Researcher: The target is a PadR-family transcription regulator domain from Candidatus Bathyarchaeota: MAEEQLLRSIKLGFSKPLILWLLRSKPRSGYELIKEVMRLTGVKLKPSFIYPFLHSLERGGYLAGRWAERGRRRIKYYHVTEKGERLLQRIREIFKSGFGEVLLSL

The starting binder is a nanobody: QVQLVESGGGLVQAGGSLRLSCAASGRTSSTESMGWFRQAQGKEREFVATIFFKPDFLYYTNSVKGRFTISRDDATNTVYLQMNSLKPEDTAIYYCAAAVDTGTRPYNSAGAYNYWGQGTQVTVSS

Modelled complex:
Amino acid sequence: MAEEQLLRSIKLGFSKPLILWLLRSKPRSGYELIKEVMRLTGVKLKPSFIYPFLHSLERGGYLAGRWAERGRRRIKYYHVTEKGERLLQRIREIFKSGFGEVLLSL
Amino acid sequence: QVQLVESGGGLVQAGGSLRLSCAASGRTSSTESMGWFRQAQGKEREFVATIFFKPDFLYYTNSVKGRFTISRDDATNTVYLQMNSLKPEDTAIYYCAAAVDTGTRPYNSAGAYNYWGQGTQVTVSS
């Protein structure tokens, strides 16, 4: 129980940069992001976690959203902006520096 | 399979305009995006622009923003690159590319694209 919860918490924490990376490949909806994170990590993100995160990044200008019709529904797709690309580069530099080297040496 | 055919290249004076076309044929219904890369003599192929379908999202490399416009015609499965205010530095072979599944590969990486055209030469004289 405790080990499983700890591992899940770690995977959940890494899901934020993973979401940004996934949005660099192509525009995606929140639903598509939940599915892809589950596929890649085994963690199913709750709407109460992912949507506030996406909305926060959109308000900050790191993501942009656009509505599109899909059958009878309107779906919001997100994509990374130029500001978001710069944030991703800074995150990448953090992992390339000593922080990432320590983690990979474990 | 998707086949891509570029056209519209040529020689133009600096400050001029050209419009490139890329006609897609074959199994085009699964295509997620189409875009343009270019390769100048002695240099590596570099990203220029891409358009994702459904919904349309447009991306450009910084050196062409405000000068180049990517667009498409859904009826003909054709993507265009309108190139205005051309500079000698824009001289290159321009390649059309299409992706059916980019996965996690970045949209500005050649590795994200499954199909490529044969290229069309654009030469901008000073």

How does it sit?

Modeller: Every structure and binding effect here is computed, not measured, and numbering is sequential rather than by antibody convention. Binder E32 in CDR1 forms a salt bridge with target K26. In CDR2, F52, P55, F57 and Y59 cover the target's K26–P27 loop and strand residues R66, A68, Y77 and H79, while D56 makes a backbone hydrogen bond with R66. In CDR3, G103, P106 and Y107 meet target R24, S25 and R28. This is our first template, the design that variants are built on and compared with.

Researcher: Does D56Y+Y107F make a worse binder?

Modeller: No, predicted binding is about the same, so the template stays. F107 keeps the backbone hydrogen bond with target R24 and adds packing on S25, while Y56 lets go of target R66. Gain and loss may cancel.

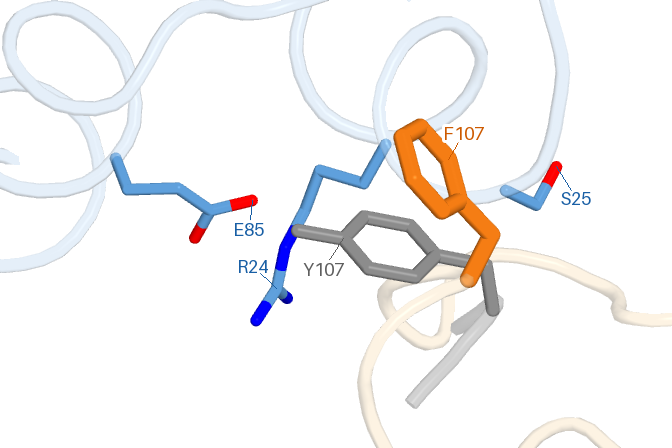
Y107F beside target R24 and S25, with the old side chain gray, the new orange and the target blue. Dashes in these pictures mark polar contacts in a single prediction; the text follows the consensus of the predictions, so the two can differ.

Researcher: Does G103H+R105H+P106H compromise recognition?

Modeller: Yes, predicted recognition falls sharply, and no reliable pose emerges. G103 had backbone hydrogen bonds to target S25 and R28, and P106 rested on R24. Histidines may crowd or reshape this stretch of CDR3.

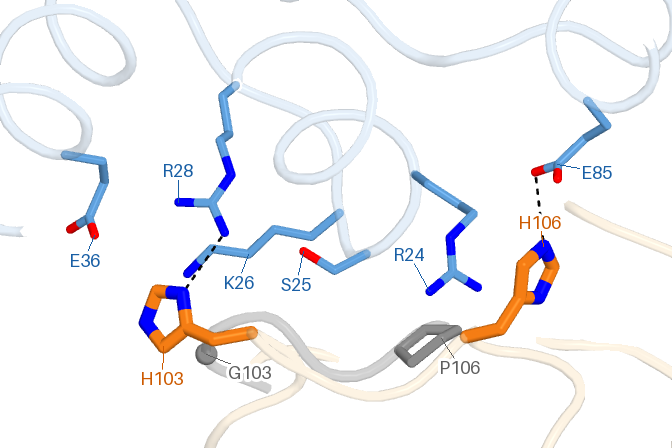
G103H and P106H near target R24, S25 and R28.

Researcher: What comes of P55Q+T104Y+Y107F?

Modeller: A predicted improvement, and this becomes the template. T104 only grazed the target; Y104 lies against its helical residues W21, L22 and L40 and hydrogen-bonds to E36 and R39. Tyrosine seems suited to this greasy patch with a charged rim. Q55 trades packing on target A68 for a hydrogen bond to the P27 backbone, and F107 touches S25. Binder K54 and D56 also gain salt bridges with target E32 and R66. The changes share the credit.

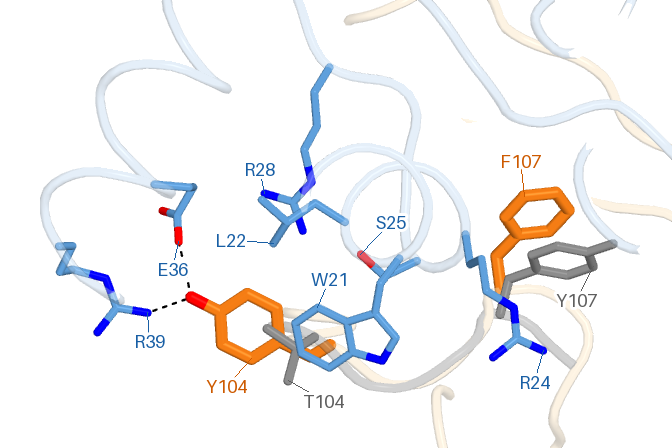
T104Y and Y107F with target W21, L22, R24, S25, E36 and R39.

Researcher: Does K54D+F107Y bind worse than the new template?

Modeller: Yes, it is predicted to. Reversing the charge at 54 removes the salt bridge to target E32, a plausible cause, and Y107 gives up the packing on target S25.

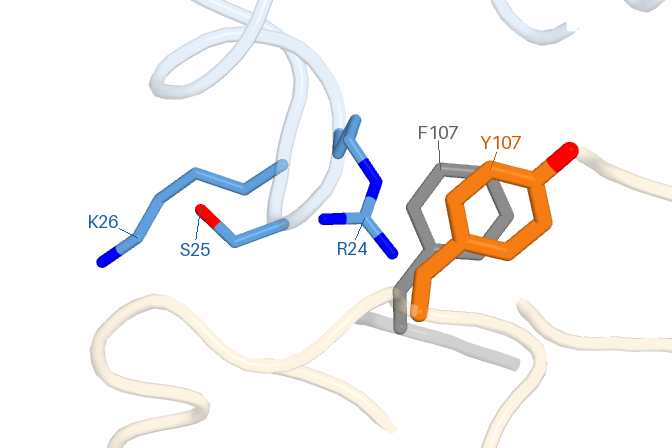
F107Y beside target R24, S25 and K26.

Researcher: Does D56T+P106W+F107H impair recognition?

Modeller: Yes, severely in the prediction. W106 settles against target R24, but H107 loses the backbone bond to that residue and T56 loses its bonds to target R66. The bulky tryptophan may displace its neighbour.

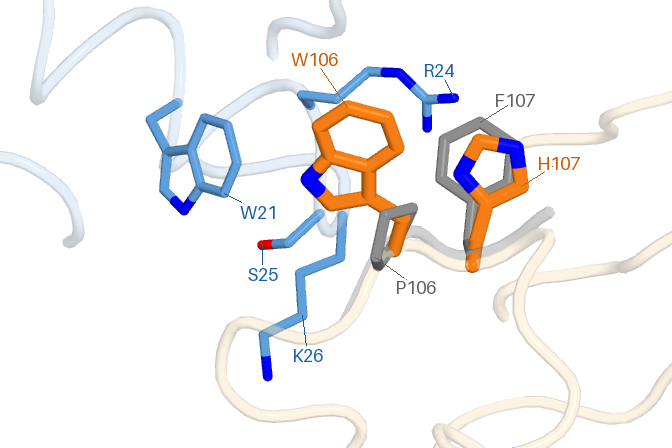
P106W and F107H near target R24 and S25.

Researcher: What is the outcome of F52E+F107L?

Modeller: A large predicted reduction, with no dependable placement. F52 covered target K26 and P27, where glutamate is probably a poor substitute for a nonpolar ring. L107's part cannot be separated.

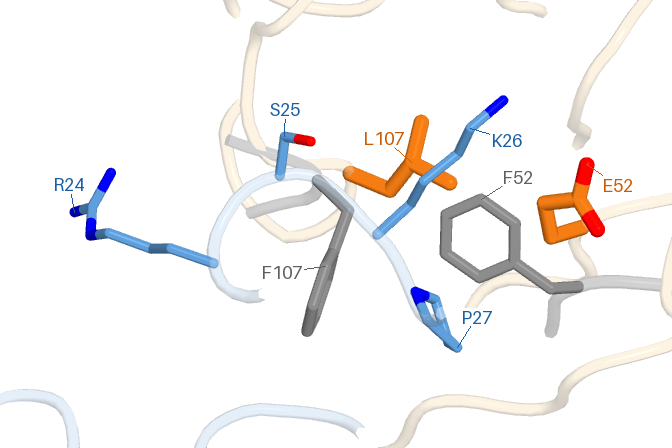
F107L and F52E around target R24, S25, K26 and P27.

Researcher: Is K54W+Q55F a poorer binder?

Modeller: Yes, predicted binding is far worse. W54 forfeits the salt bridge to target E32. F55 lies on target A68 and Y77 but cannot hydrogen-bond to P27 as glutamine did. Added bulk apparently fails to replace these polar links.

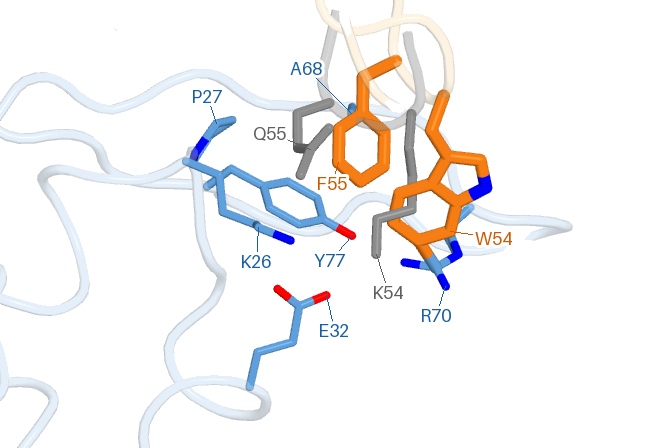
Q55F and K54W with target P27, E32, A68 and Y77.

Researcher: Does Y104V+P106N compromise recognition?

Modeller: Yes, a steep drop is predicted. Valine still meets target W21 but no longer reaches L22, L40, E36 or R39. N106, like the proline, makes little contact, and binder F107 loses its backbone bond with target R24.

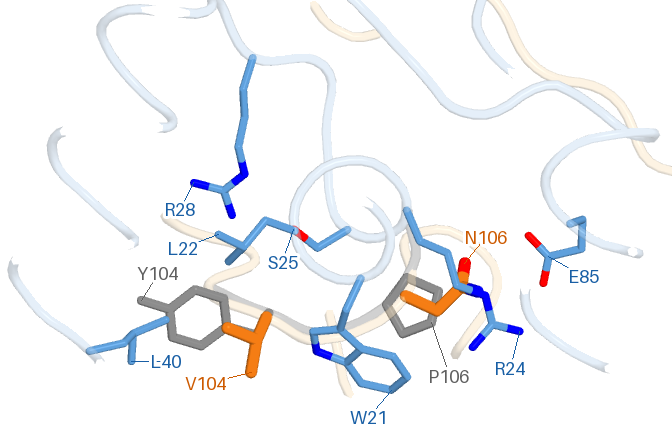
Y104V and P106N near target W21, L22, R24 and L40.

Researcher: What does D56E+T102N do?

Modeller: No meaningful shift is predicted, so neither is kept. E56 swaps the salt bridge with target R66 for packing on A68. N102 gains a hydrogen bond to target S25 as binder G103 loses its own, seemingly an even exchange.

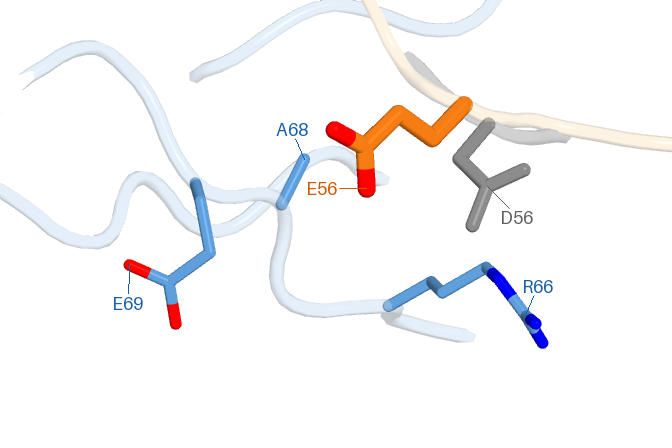
D56E beside target R66, A68 and E69.

Researcher: Does F52M+P106I bind less well?

Modeller: Yes, according to the prediction. M52 covers target K26 and P27 as phenylalanine did, and I106 leans on R24. However, binder G103 and F107 lose backbone bonds to target S25 and R24, suggesting that proline helped shape CDR3.

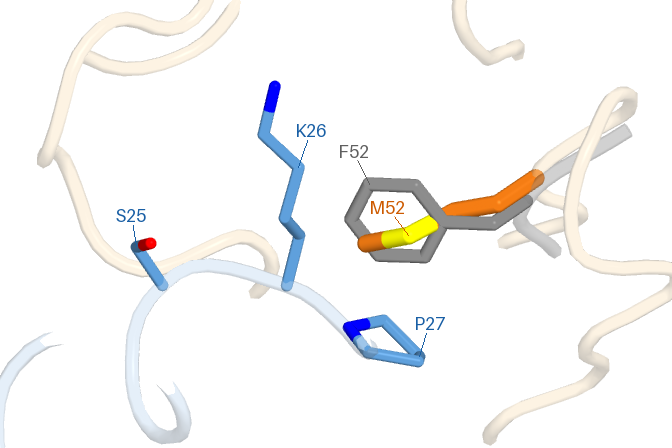
F52M against target S25, K26 and P27.

Researcher: Does F53G+R105F hurt recognition?

Modeller: Yes, predicted recognition declines. Both positions only skim the target before and after, so the contacts don't explain it.

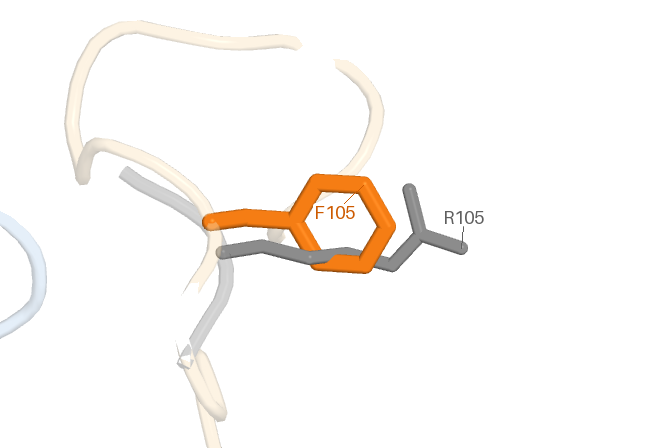
R105F, with no target residue close enough to draw.

Researcher: What results from Y104F+P106L?

Modeller: A large predicted reduction, and the pose becomes uncertain. Phenylalanine lacks the hydroxyl suited to target E36 and R39, but losing the rigid proline could matter too.

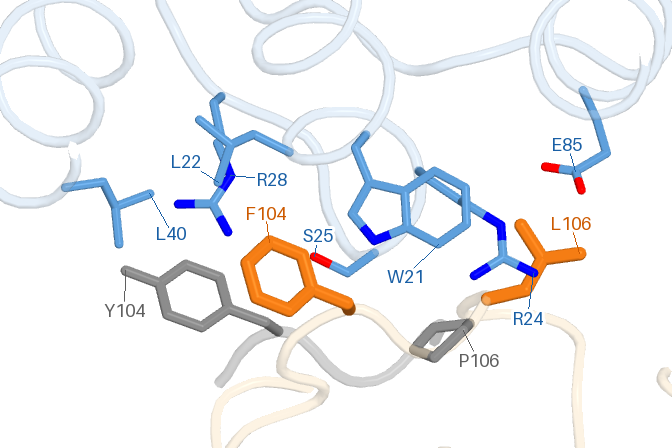
Y104F and P106L near target W21, L22, R24 and L40.

Researcher: Is F57G+Y104R a worse binder?

Modeller: Yes, much worse in the model. G57 gives up the ring's contact with target P27 and H79. R104 retains only target W21 from tyrosine's partners and brings positive charge near R39, which probably repels it.

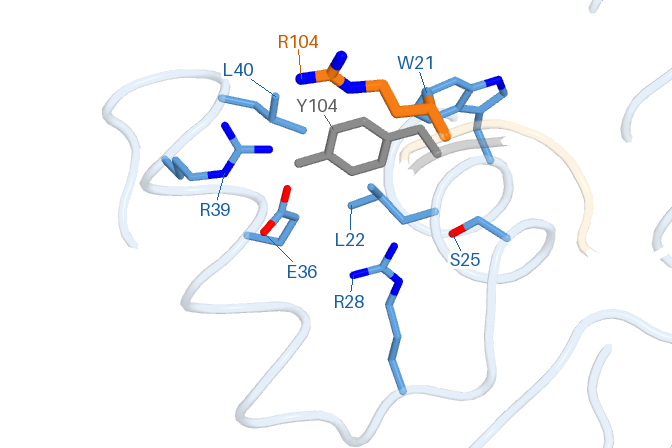
Y104R among target W21, L22, E36, R39 and L40.

Researcher: Does K54R+T102S compromise recognition?

Modeller: No, predicted recognition is unaffected, and the template stands. Arginine preserves the salt bridge to target E32 and hydrogen-bonds to Y77, though it sits near the like-charged R70. S102 stays peripheral. Either positive side chain seems acceptable at 54.

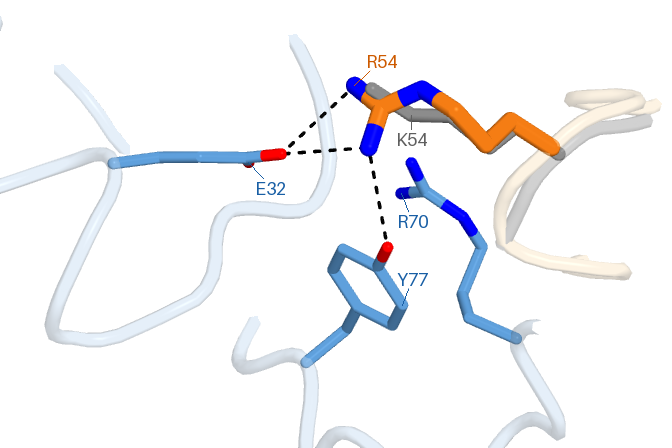
K54R with target E32, R70 and Y77.

Researcher: What is the effect of Q55L+D56G+Y104W?

Modeller: A predicted reduction. W104 covers the target's greasy patch, even reaching L18, but lacks the hydrogen bonds to E36 and R39. L55 loses the bond to target P27, G56 leaves R66, and binder K54 loses its salt bridge. Extra packing apparently cannot compensate.

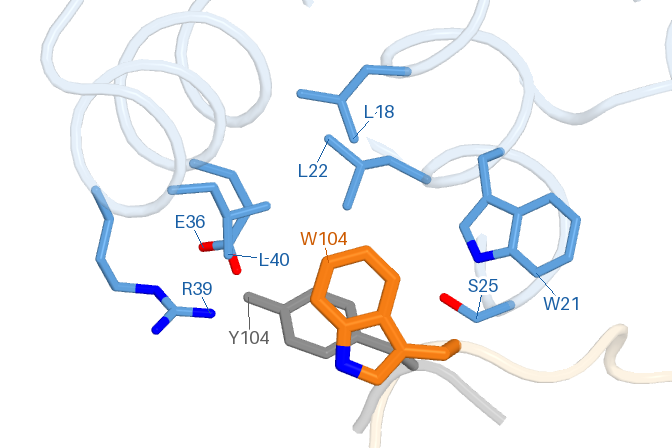
Y104W against target L18, W21, L22 and L40.

Researcher: Does Y59F+F107M bind worse?

Modeller: No, it is predicted to bind better and becomes the template. Y59 had no stable contact in the previous template, whereas F59 rests on target P27 and H79. M107 keeps the backbone bond with target R24 and shifts its packing from S25 to H79. Together they may give this surface a snugger nonpolar cover.

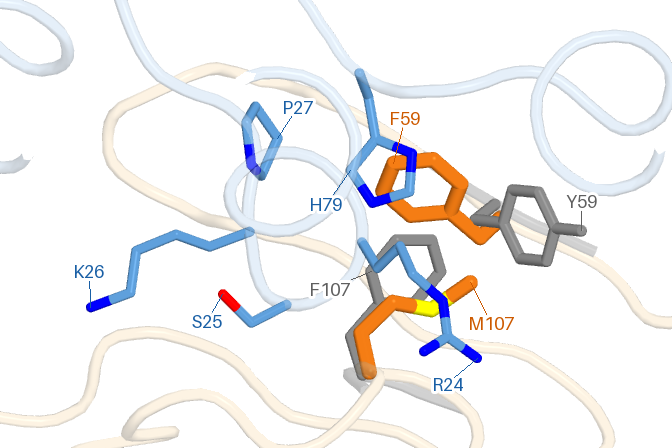
F107M and Y59F around target R24, P27 and H79.

Researcher: Does D56E+F57Q compromise recognition?

Modeller: No, predicted recognition improves, and both changes enter the template. Q57 keeps the ring's packing on target P27 and R66 and now hydrogen-bonds to H79 and the Y77 backbone. An amide seems to suit this strand edge. E56 exchanges a backbone bond with target R66 for contact with A68. D56E brought no gain alongside T102N, so glutamine is the likelier contributor, though it is not isolated.

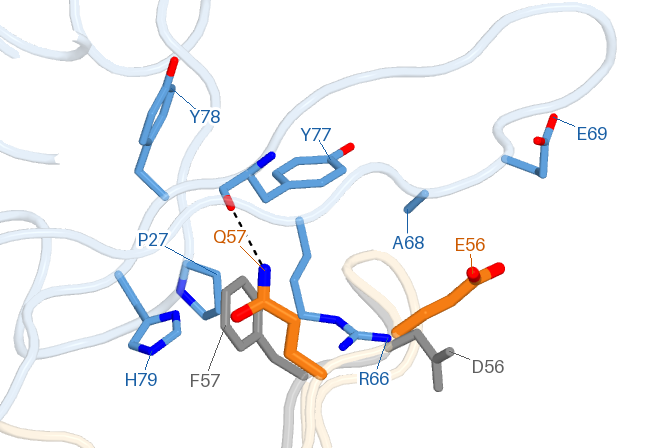
F57Q and D56E with target P27, R66, A68, Y77 and H79.

Researcher: What comes of Y104F+R105Y+P106L?

Modeller: A large predicted reduction, with no trustworthy pose. Positions 105 and 106 had little target contact. As before, the missing hydroxyl beside target E36 and R39, the missing proline, or both could be responsible.

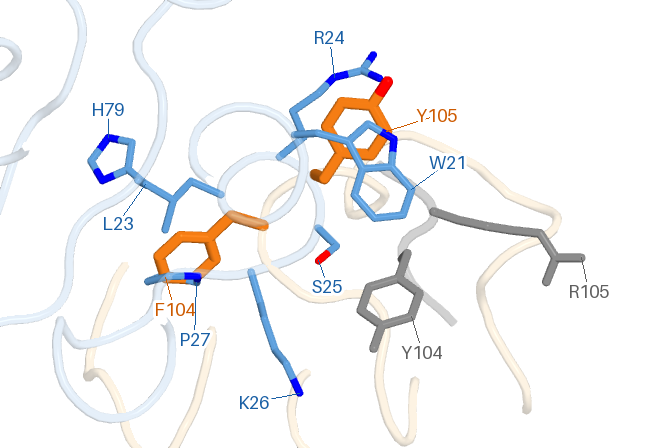
Y104F and R105Y, overlaid on the template's pose, near target W21, R24 and S25.

Researcher: Which design is best overall?

Modeller: The one carrying P55Q+D56E+F57Q+Y59F+T104Y+Y107M, confidently modelled and predicted to bind far better than the start: QVQLVESGGGLVQAGGSLRLSCAASGRTSSTESMGWFRQAQGKEREFVATIFFKQEQLFYTNSVKGRFTISRDDATNTVYLQMNSLKPEDTAIYYCAAAVDTGYRPMNSAGAYNYWGQGTQVTVSS

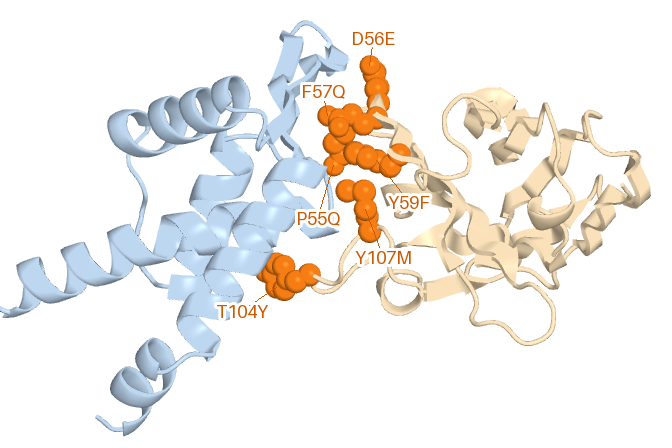
The final complex, with the target pale blue, the binder pale orange and changed side chains as orange spheres.

Researcher: What does this target want from a binder?

Modeller: The predictions favor nonpolar cover combined with well-placed polar groups. Binder Y104 spans target W21, L22 and L40 while bonding to E36 and R39. Glutamines at binder 55 and 57 bond to the target's backbone at P27 and Y77. Nonpolar F52, F59 and M107 cover the target's K26–P27 loop and its surroundings, with the backbone of 107 holding R24. Charges pair up: binder E32 with target K26, and lysine or arginine at binder 54 with target E32. Position 56 seems more tolerant.

The predictions argue against removing the positive charge at 54, putting an acid at 52, stripping 57 to glycine, or replacing Y104 or P106, even though that proline makes little contact. These changes always came with others, so each preference is an inference.